# Antibody edits against the Listeria grayi p60 SH3b domain

Target, the SH3b domain of probable endopeptidase p60 from Listeria grayi: KVEKSVSATWLNVRHAPDANEKILTSLKGRTVVKVESSEANGWNKISFDNGKTGYVNGKYLSDAK

Starting Fv, numbered sequentially along each chain: VH: QVQLVQSGAEVKKPGSSVKVSCKASGGTFRNYLIHWVRQAPGQGLEWMGEIFPLHGSTDYNQRFKGRVTITADESTSTAYMELSSLRSEDTAVYYCAREPDYDEDRRGLIWGQGTLVTVSS VL: DIVMTQTPLSLSVTPGQPASISCRSSQSLYDPDVPTSLHWYLQKPGQSPQLLIYEASKRFSGVPDRFSGSGSGTDFTLKISRVEAEDVGVYYCMQLLVLPLTFGQGTKLEIK

In silico complex, binder last:
Amino acid sequence: KVEKSVSATWLNVRHAPDANEKILTSLKGRTVVKVESSEANGWNKISFDNGKTGYVNGKYLSDAK
Amino acid sequence: QVQLVQSGAEVKKPGSSVKVSCKASGGTFRNYLIHWVRQAPGQGLEWMGEIFPLHGSTDYNQRFKGRVTITADESTSTAYMELSSLRSEDTAVYYCAREPDYDEDRRGLIWGQGTLVTVSS
Amino acid sequence: DIVMTQTPLSLSVTPGQPASISCRSSQSLYDPDVPTSLHWYLQKPGQSPQLLIYEASKRFSGVPDRFSGSGSGTDFTLKISRVEAEDVGVYYCMQLLVLPLTFGQGTKLEIK
């Protein structure tokens, strides 16, 4: 599993890999998440907050330090 | 609630530097993205820069390029803003402000009480 | 930089009457991946700014329900349904989407 950092100030997490899908929550910038899989459309399935999962736009994920 | 308490007012001469402190009480300091904003007398608010203590990363307003240094000390839960080469137009109230932690549902800034810095000869 | 423009720059309101403040951004603040990053603050005389409305329309804890916010994209509005003496101060909108963070010029609210 690859760890990445949220690069936006806040980043919407959705239940499916599309900007029109329901927002589950939002993650604060610099939050480290585990990337479980990447979609061809650039969306990533992530795990966060002790096992919760969702999808974020991968353009706002950067390498964790 | 996490409070931000700033150092006291300072009077400085042109050409000198000032370092304002911002202590966070409560919460997990390294998780707070800390901003510095100033307000000259009778004027609006001007963002100076930010630090995220967890990663030590900073970003600065280019209008202050080369004059502003923002640091943080995790052991004392304190952020600092240092402004160098002071001019009379740097007379202002300097605020620190924080963004919420991961588990807070507030997404706007929470402000310290402000520190007046007066630059006069 | 995103320029935030507030109108009016000052208001003089009779107690009990409504007030409305407009904030326009030079670029859209809409990003489907980021929560709306438009916030409103009140700076009462002699005090630091305090959060009123976050994400354009959500009231911060403890803020009276006579305060409301609306808008999206480039046009945002703060409304006070019935102005009270304690509402005196300067109101600022702020965008937190793109660095540098930028504020409107402020709207000074006074009681007639």

All structures and binding effects here are computed predictions, not measurements.

## CDR-L1 and the heavy-chain loops

The first variant makes H to K at position H:55, Y to V at H:102, D to T at L:33 and V to T at L:34 (H: is heavy, L: light, and target residues are unprefixed). Under these edits, predicted affinity moves downward. Beforehand, H:H55 hydrogen-bonds to the R30 backbone, H:Y102 rests against K28, and L:D33 hydrogen-bonds to N12 and N57. The variant has no reliable placement, so the loss cannot be traced.

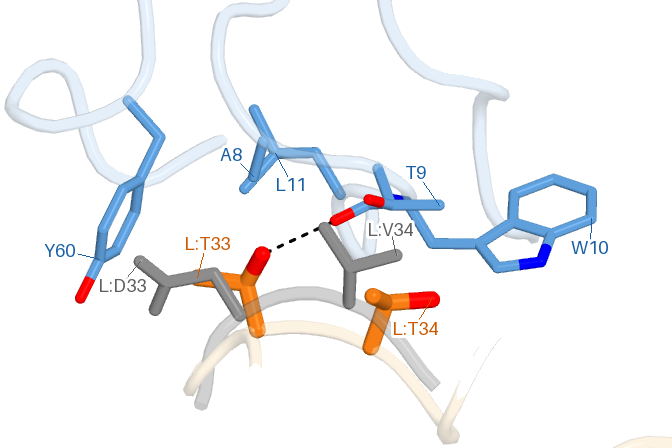
D to T at L:33 and V to T at L:34 near W10 and Y60, with the old binder overlaid on the new pose, old side chains gray, new ones orange and target residues blue. Here and below, any dashes link polar atoms that lie close in one sampled model; a bond that most other predictions lack is treated as absent in the text.

The next variant makes Y to K at position H:32, L to A at H:54, H to K at H:55 and T to K at L:36. Its modelled grip probably loosens. H:Y32 grazes K28 and H:H55 meets R30, so lysines here may be repelled, though the new pose is too uncertain to tell. The start remains the current lead.

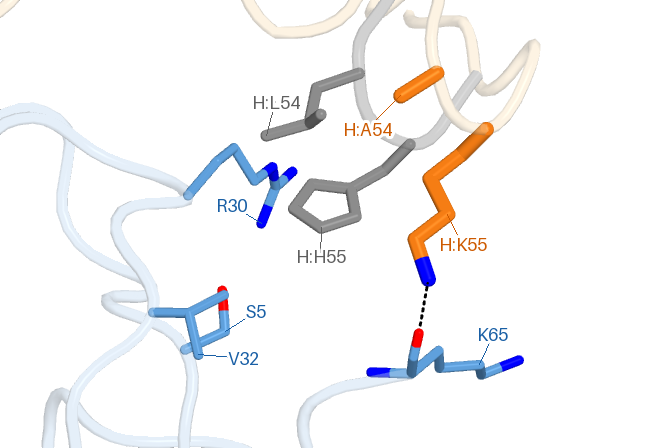
H to K at H:55 and L to A at H:54, with R30 and V32.

## CDR-L3 and T9

E to D at position H:104 in CDR-H3 comes with L to F at L:97 in CDR-L3. For binding, the pair is predicted to be beneficial, and it becomes the current lead. The shorter acid gives up a glancing contact with W10, while L:F97 gains a backbone hydrogen bond to T9. The ring may help position the loop, but neither edit is tested alone.

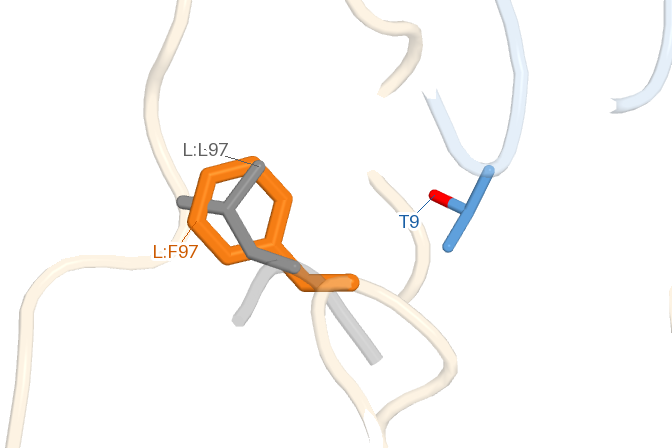
L to F at L:97, with T9.

Next come T to N at position H:28 in CDR-H1 and V to F at L:98 in CDR-L3. Computed affinity moves upward, and both carry forward. Neither position holds a stable target contact before or after. H:S57 newly packs against R30, but the contacts offer no clear explanation.

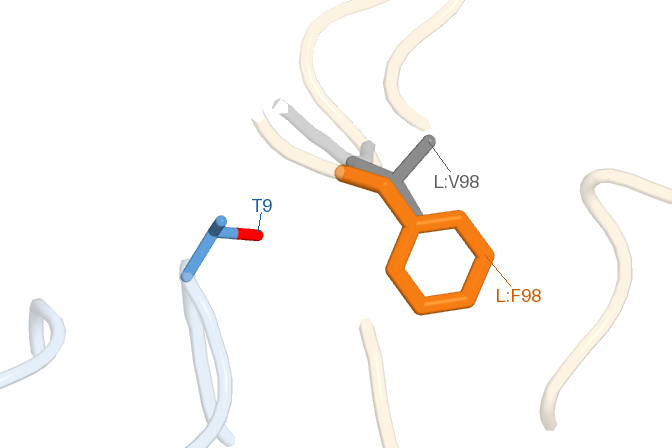
V to F at L:98, with T9.

Another variant pairs Y to D at position H:102 with F to E at L:97. Its predicted grip loosens sharply. In the current lead, H:Y102 lies against D49 and hydrogen-bonds to it, while L:F97 bonds to T9. An aspartate facing D49 could be repelled, but no dependable pose supports this. The pair is dropped.

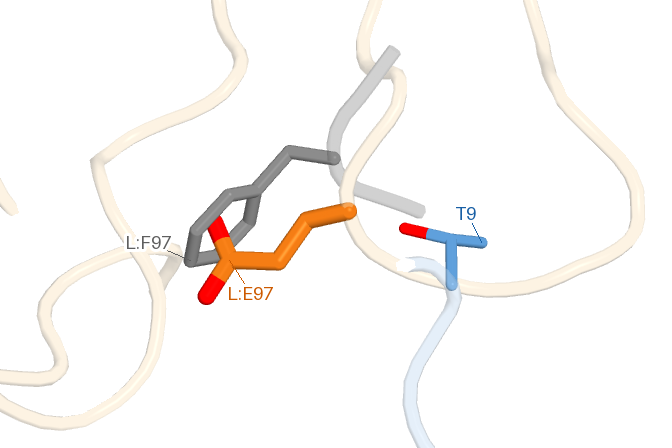
F to E at L:97, with T9.

## The R30 and W10–Y60 surfaces

S to E at position H:57 in CDR-H2 accompanies S to M at L:37 in CDR-L1. As far as modelled binding goes, this is detrimental, and neither is kept. The glutamate only grazes R30, where serine packed, and methionine reaches W10. L:D31 gains a salt bridge to K59, but L:P32 leaves A19. The new contacts may not repay that rearrangement.

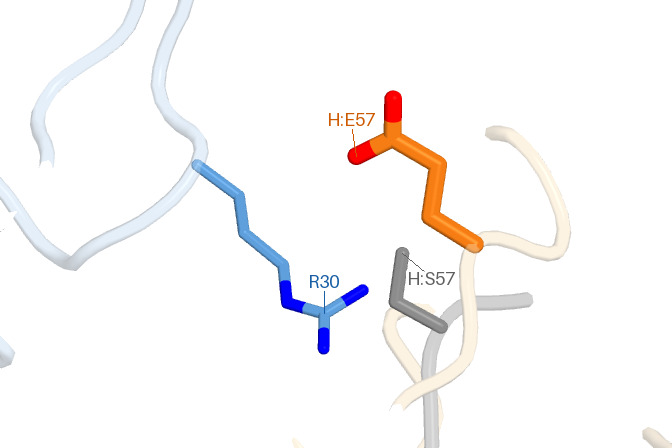
S to E at H:57, with R30.

The following variant makes L to D at position H:33 and I to T at H:34 in CDR-H1, plus Y to L at L:30 and V to L at L:34 in CDR-L1. Predicted affinity falls steeply, so the current lead stands. There, H:L33 brushes K28 and L:V34 rests on Y60, while the other two make no lasting contact. Without a trustworthy new pose, the cause stays open.

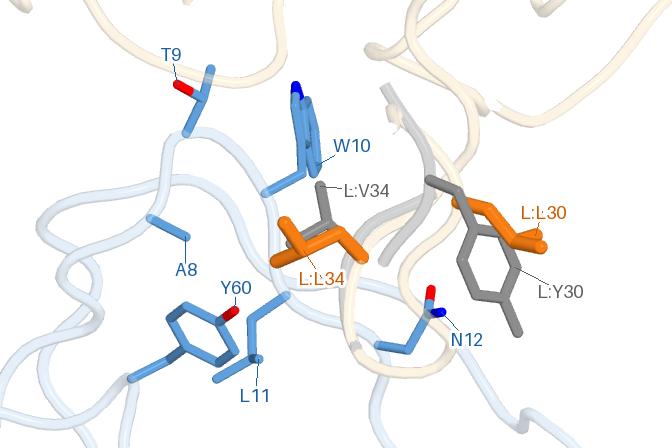
V to L at L:34 and Y to L at L:30, with L11, N12 and Y60.

Y to D at position H:32 and Y to H at H:102 come with D to L at both L:31 and L:33. The computed grip loosens greatly, and the variant is discarded. Its placement is unresolved, but leucine cannot make the side-chain hydrogen bonds that L:D31 offers Y60 and L:D33 offers N57, which may contribute.

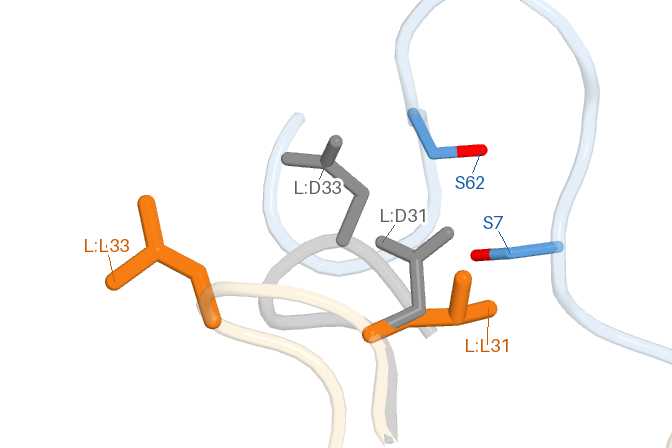
D to L at L:31 and L:33, with S7 and S62 and the old binder overlaid on the new pose.

The next set is D to Q at position H:59, P to Y at H:100, P to Y at L:35 and F to H at L:97. It is predicted to be strongly detrimental to binding and is not kept. In the current lead, H:D59 forms a salt bridge with R30, the H:P100 backbone bonds to K28, and L:P35 sits against W10 and N12. Losing a charge and two loop-stiffening prolines is a plausible cause, though no convincing pose emerges.

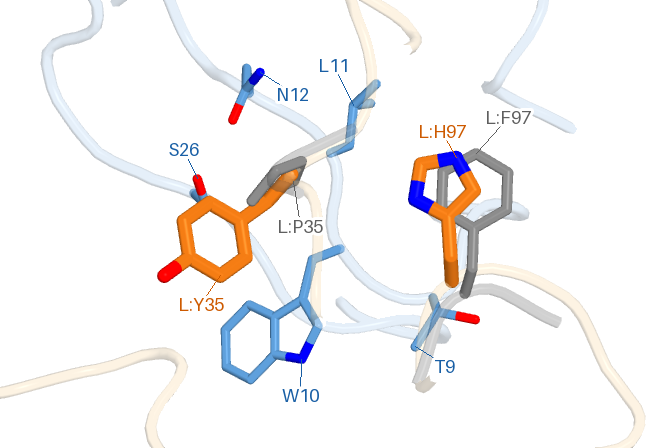
P to Y at L:35 and F to H at L:97, with T9, W10 and N12.

## The heavy chain around K28 and R30

One variant combines Y to D at position H:32, F to D at H:52, T to W at H:58 and D to M at L:31. Expected affinity moves downward, leaving the current lead unchanged. In CDR-H2, H:52 trades packing on R30 for a salt bridge to K28. L:M31 still touches Y60 but lacks the hydrogen bond, and the bonds from H:P100 to K28 and H:R107 to S26 disappear. These losses may outweigh the new bridge.

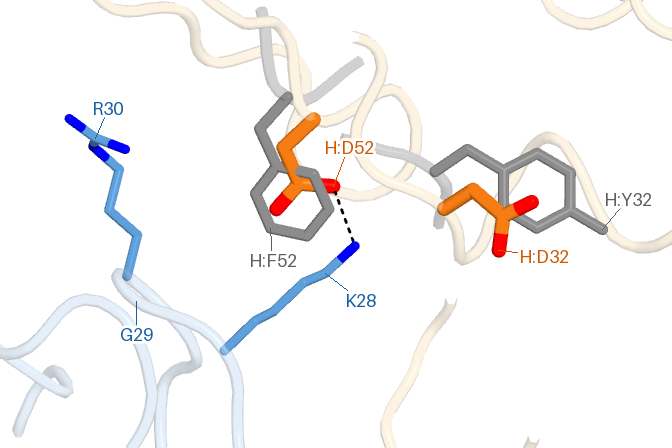
F to D at H:52 and Y to D at H:32, with K28, G29 and R30.

N to D at position H:31, Y to D at H:102, D to E at H:104 and L to A at L:96 follow. The modelled grip loosens, and the set is dropped. H:31 and L:96 keep their backbone bonds to K28 and T9. H:D102 loses the tyrosine's hold on D49, and neighbouring H:E99 and H:P100 lose hydrogen bonds to W10 and K28, suggesting a disturbed CDR-H3.

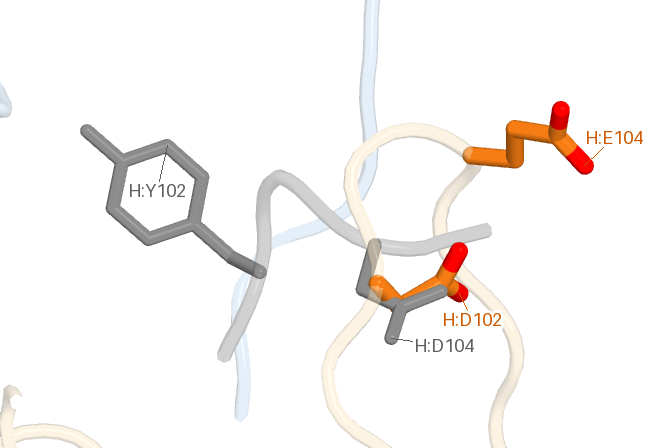
Y to D at H:102 and D to E at H:104, with the old binder overlaid on the new pose and no target residue near enough to draw.

Within CDR-H3, P to T at position H:100 joins R to L at H:107. For predicted binding, the pair is highly detrimental, and neither survives. H:R107 lies against W10 and hydrogen-bonds to S26, a combination leucine cannot supply, and the proline may shape the backbone that meets K28. The variant cannot be placed with confidence.

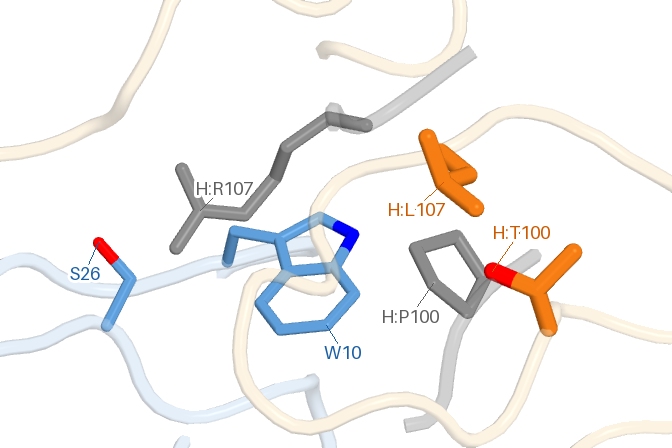
R to L at H:107 and P to T at H:100, with W10 and S26.

Next are L to D at position H:33, F to D at H:52, S to E at H:57 and V to L at L:34. Computed affinity moves upward, making this the current lead. H:D33 turns a faint K28 contact into a salt bridge, H:D52 adds a bridge to R30, and H:E57 keeps packing there. L:L34 retains Y60, reaches L11 and gains a backbone bond to N12. Charge matching and fuller packing plausibly outweigh the lost links from H:E50 to R30, H:P100 to K28 and H:R107 to S26. Each edit also appears in an earlier losing variant, so its companions evidently matter.

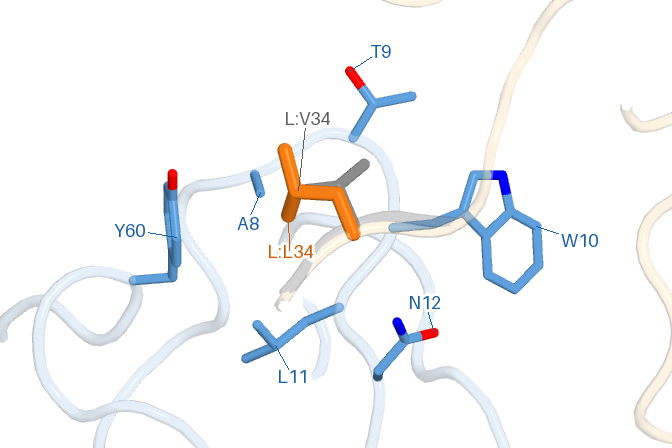
V to L at L:34, with L11, N12 and Y60.

N to D at position H:31 and I to T at H:34 come with K to N at L:58 in CDR-L2 and L to A at L:96. The predicted grip tightens, and all four carry forward. H:D31 makes a backbone bond to K28, which the asparagine only skims in the preceding lead, and its charge may suit that lysine. L:A96 now brushes T9, while H:34 and L:58 still lack stable contacts. No single edit can be credited.

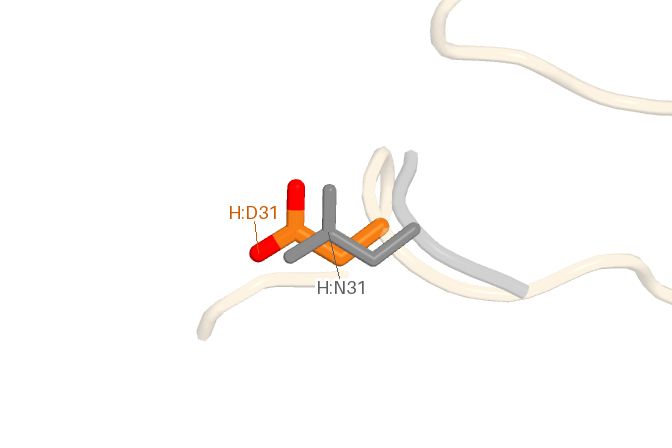
N to D at H:31, with no target residue near enough to draw.

## The whole interface

This last variant is the best overall, predicted to bind far better than the start, with moderate confidence in its interface: VH: QVQLVQSGAEVKKPGSSVKVSCKASGGNFRDYDTHWVRQAPGQGLEWMGEIDPLHGETDYNQRFKGRVTITADESTSTAYMELSSLRSEDTAVYYCAREPDYDDDRRGLIWGQGTLVTVSS VL: DIVMTQTPLSLSVTPGQPASISCRSSQSLYDPDLPTSLHWYLQKPGQSPQLLIYEASNRFSGVPDRFSGSGSGTDFTLKISRVEAEDVGVYYCMQAFFLPLTFGQGTKLEIK

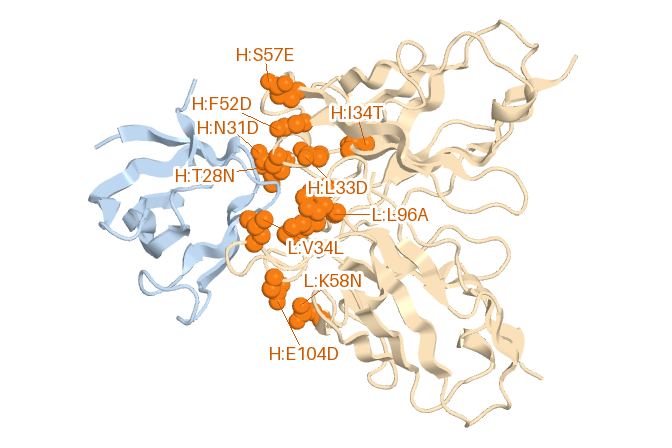
The final complex, with the target pale blue, the binder pale orange and side chains that differ from the start as orange spheres.

The predictions favor an acidic heavy-chain surface facing the target's basic residues. H:D33 and H:E99 pair with K28, and H:D52 and H:D59 with R30, supported by H:D31, H:H55 and H:E57. W10 takes packing from the long side chains of H:R106 and H:R107 and from L:P35. In CDR-L1, they favor hydrogen-bonding aspartates at L:31 and L:33, proline at L:32 beside N12, R14 and A19, and leucine at L:34 against L11 and Y60. Phenylalanines at L:97 and L:98 accompany gains without making stable final contacts.

They disfavor sets that put lysine near K28 and R30, make the CDR-L1 aspartates hydrophobic, or replace H:P100, H:Y102, H:R107, L:Y30 or L:P35. Every variant carries several edits, so these cautions apply to combinations and remain untested for single residues.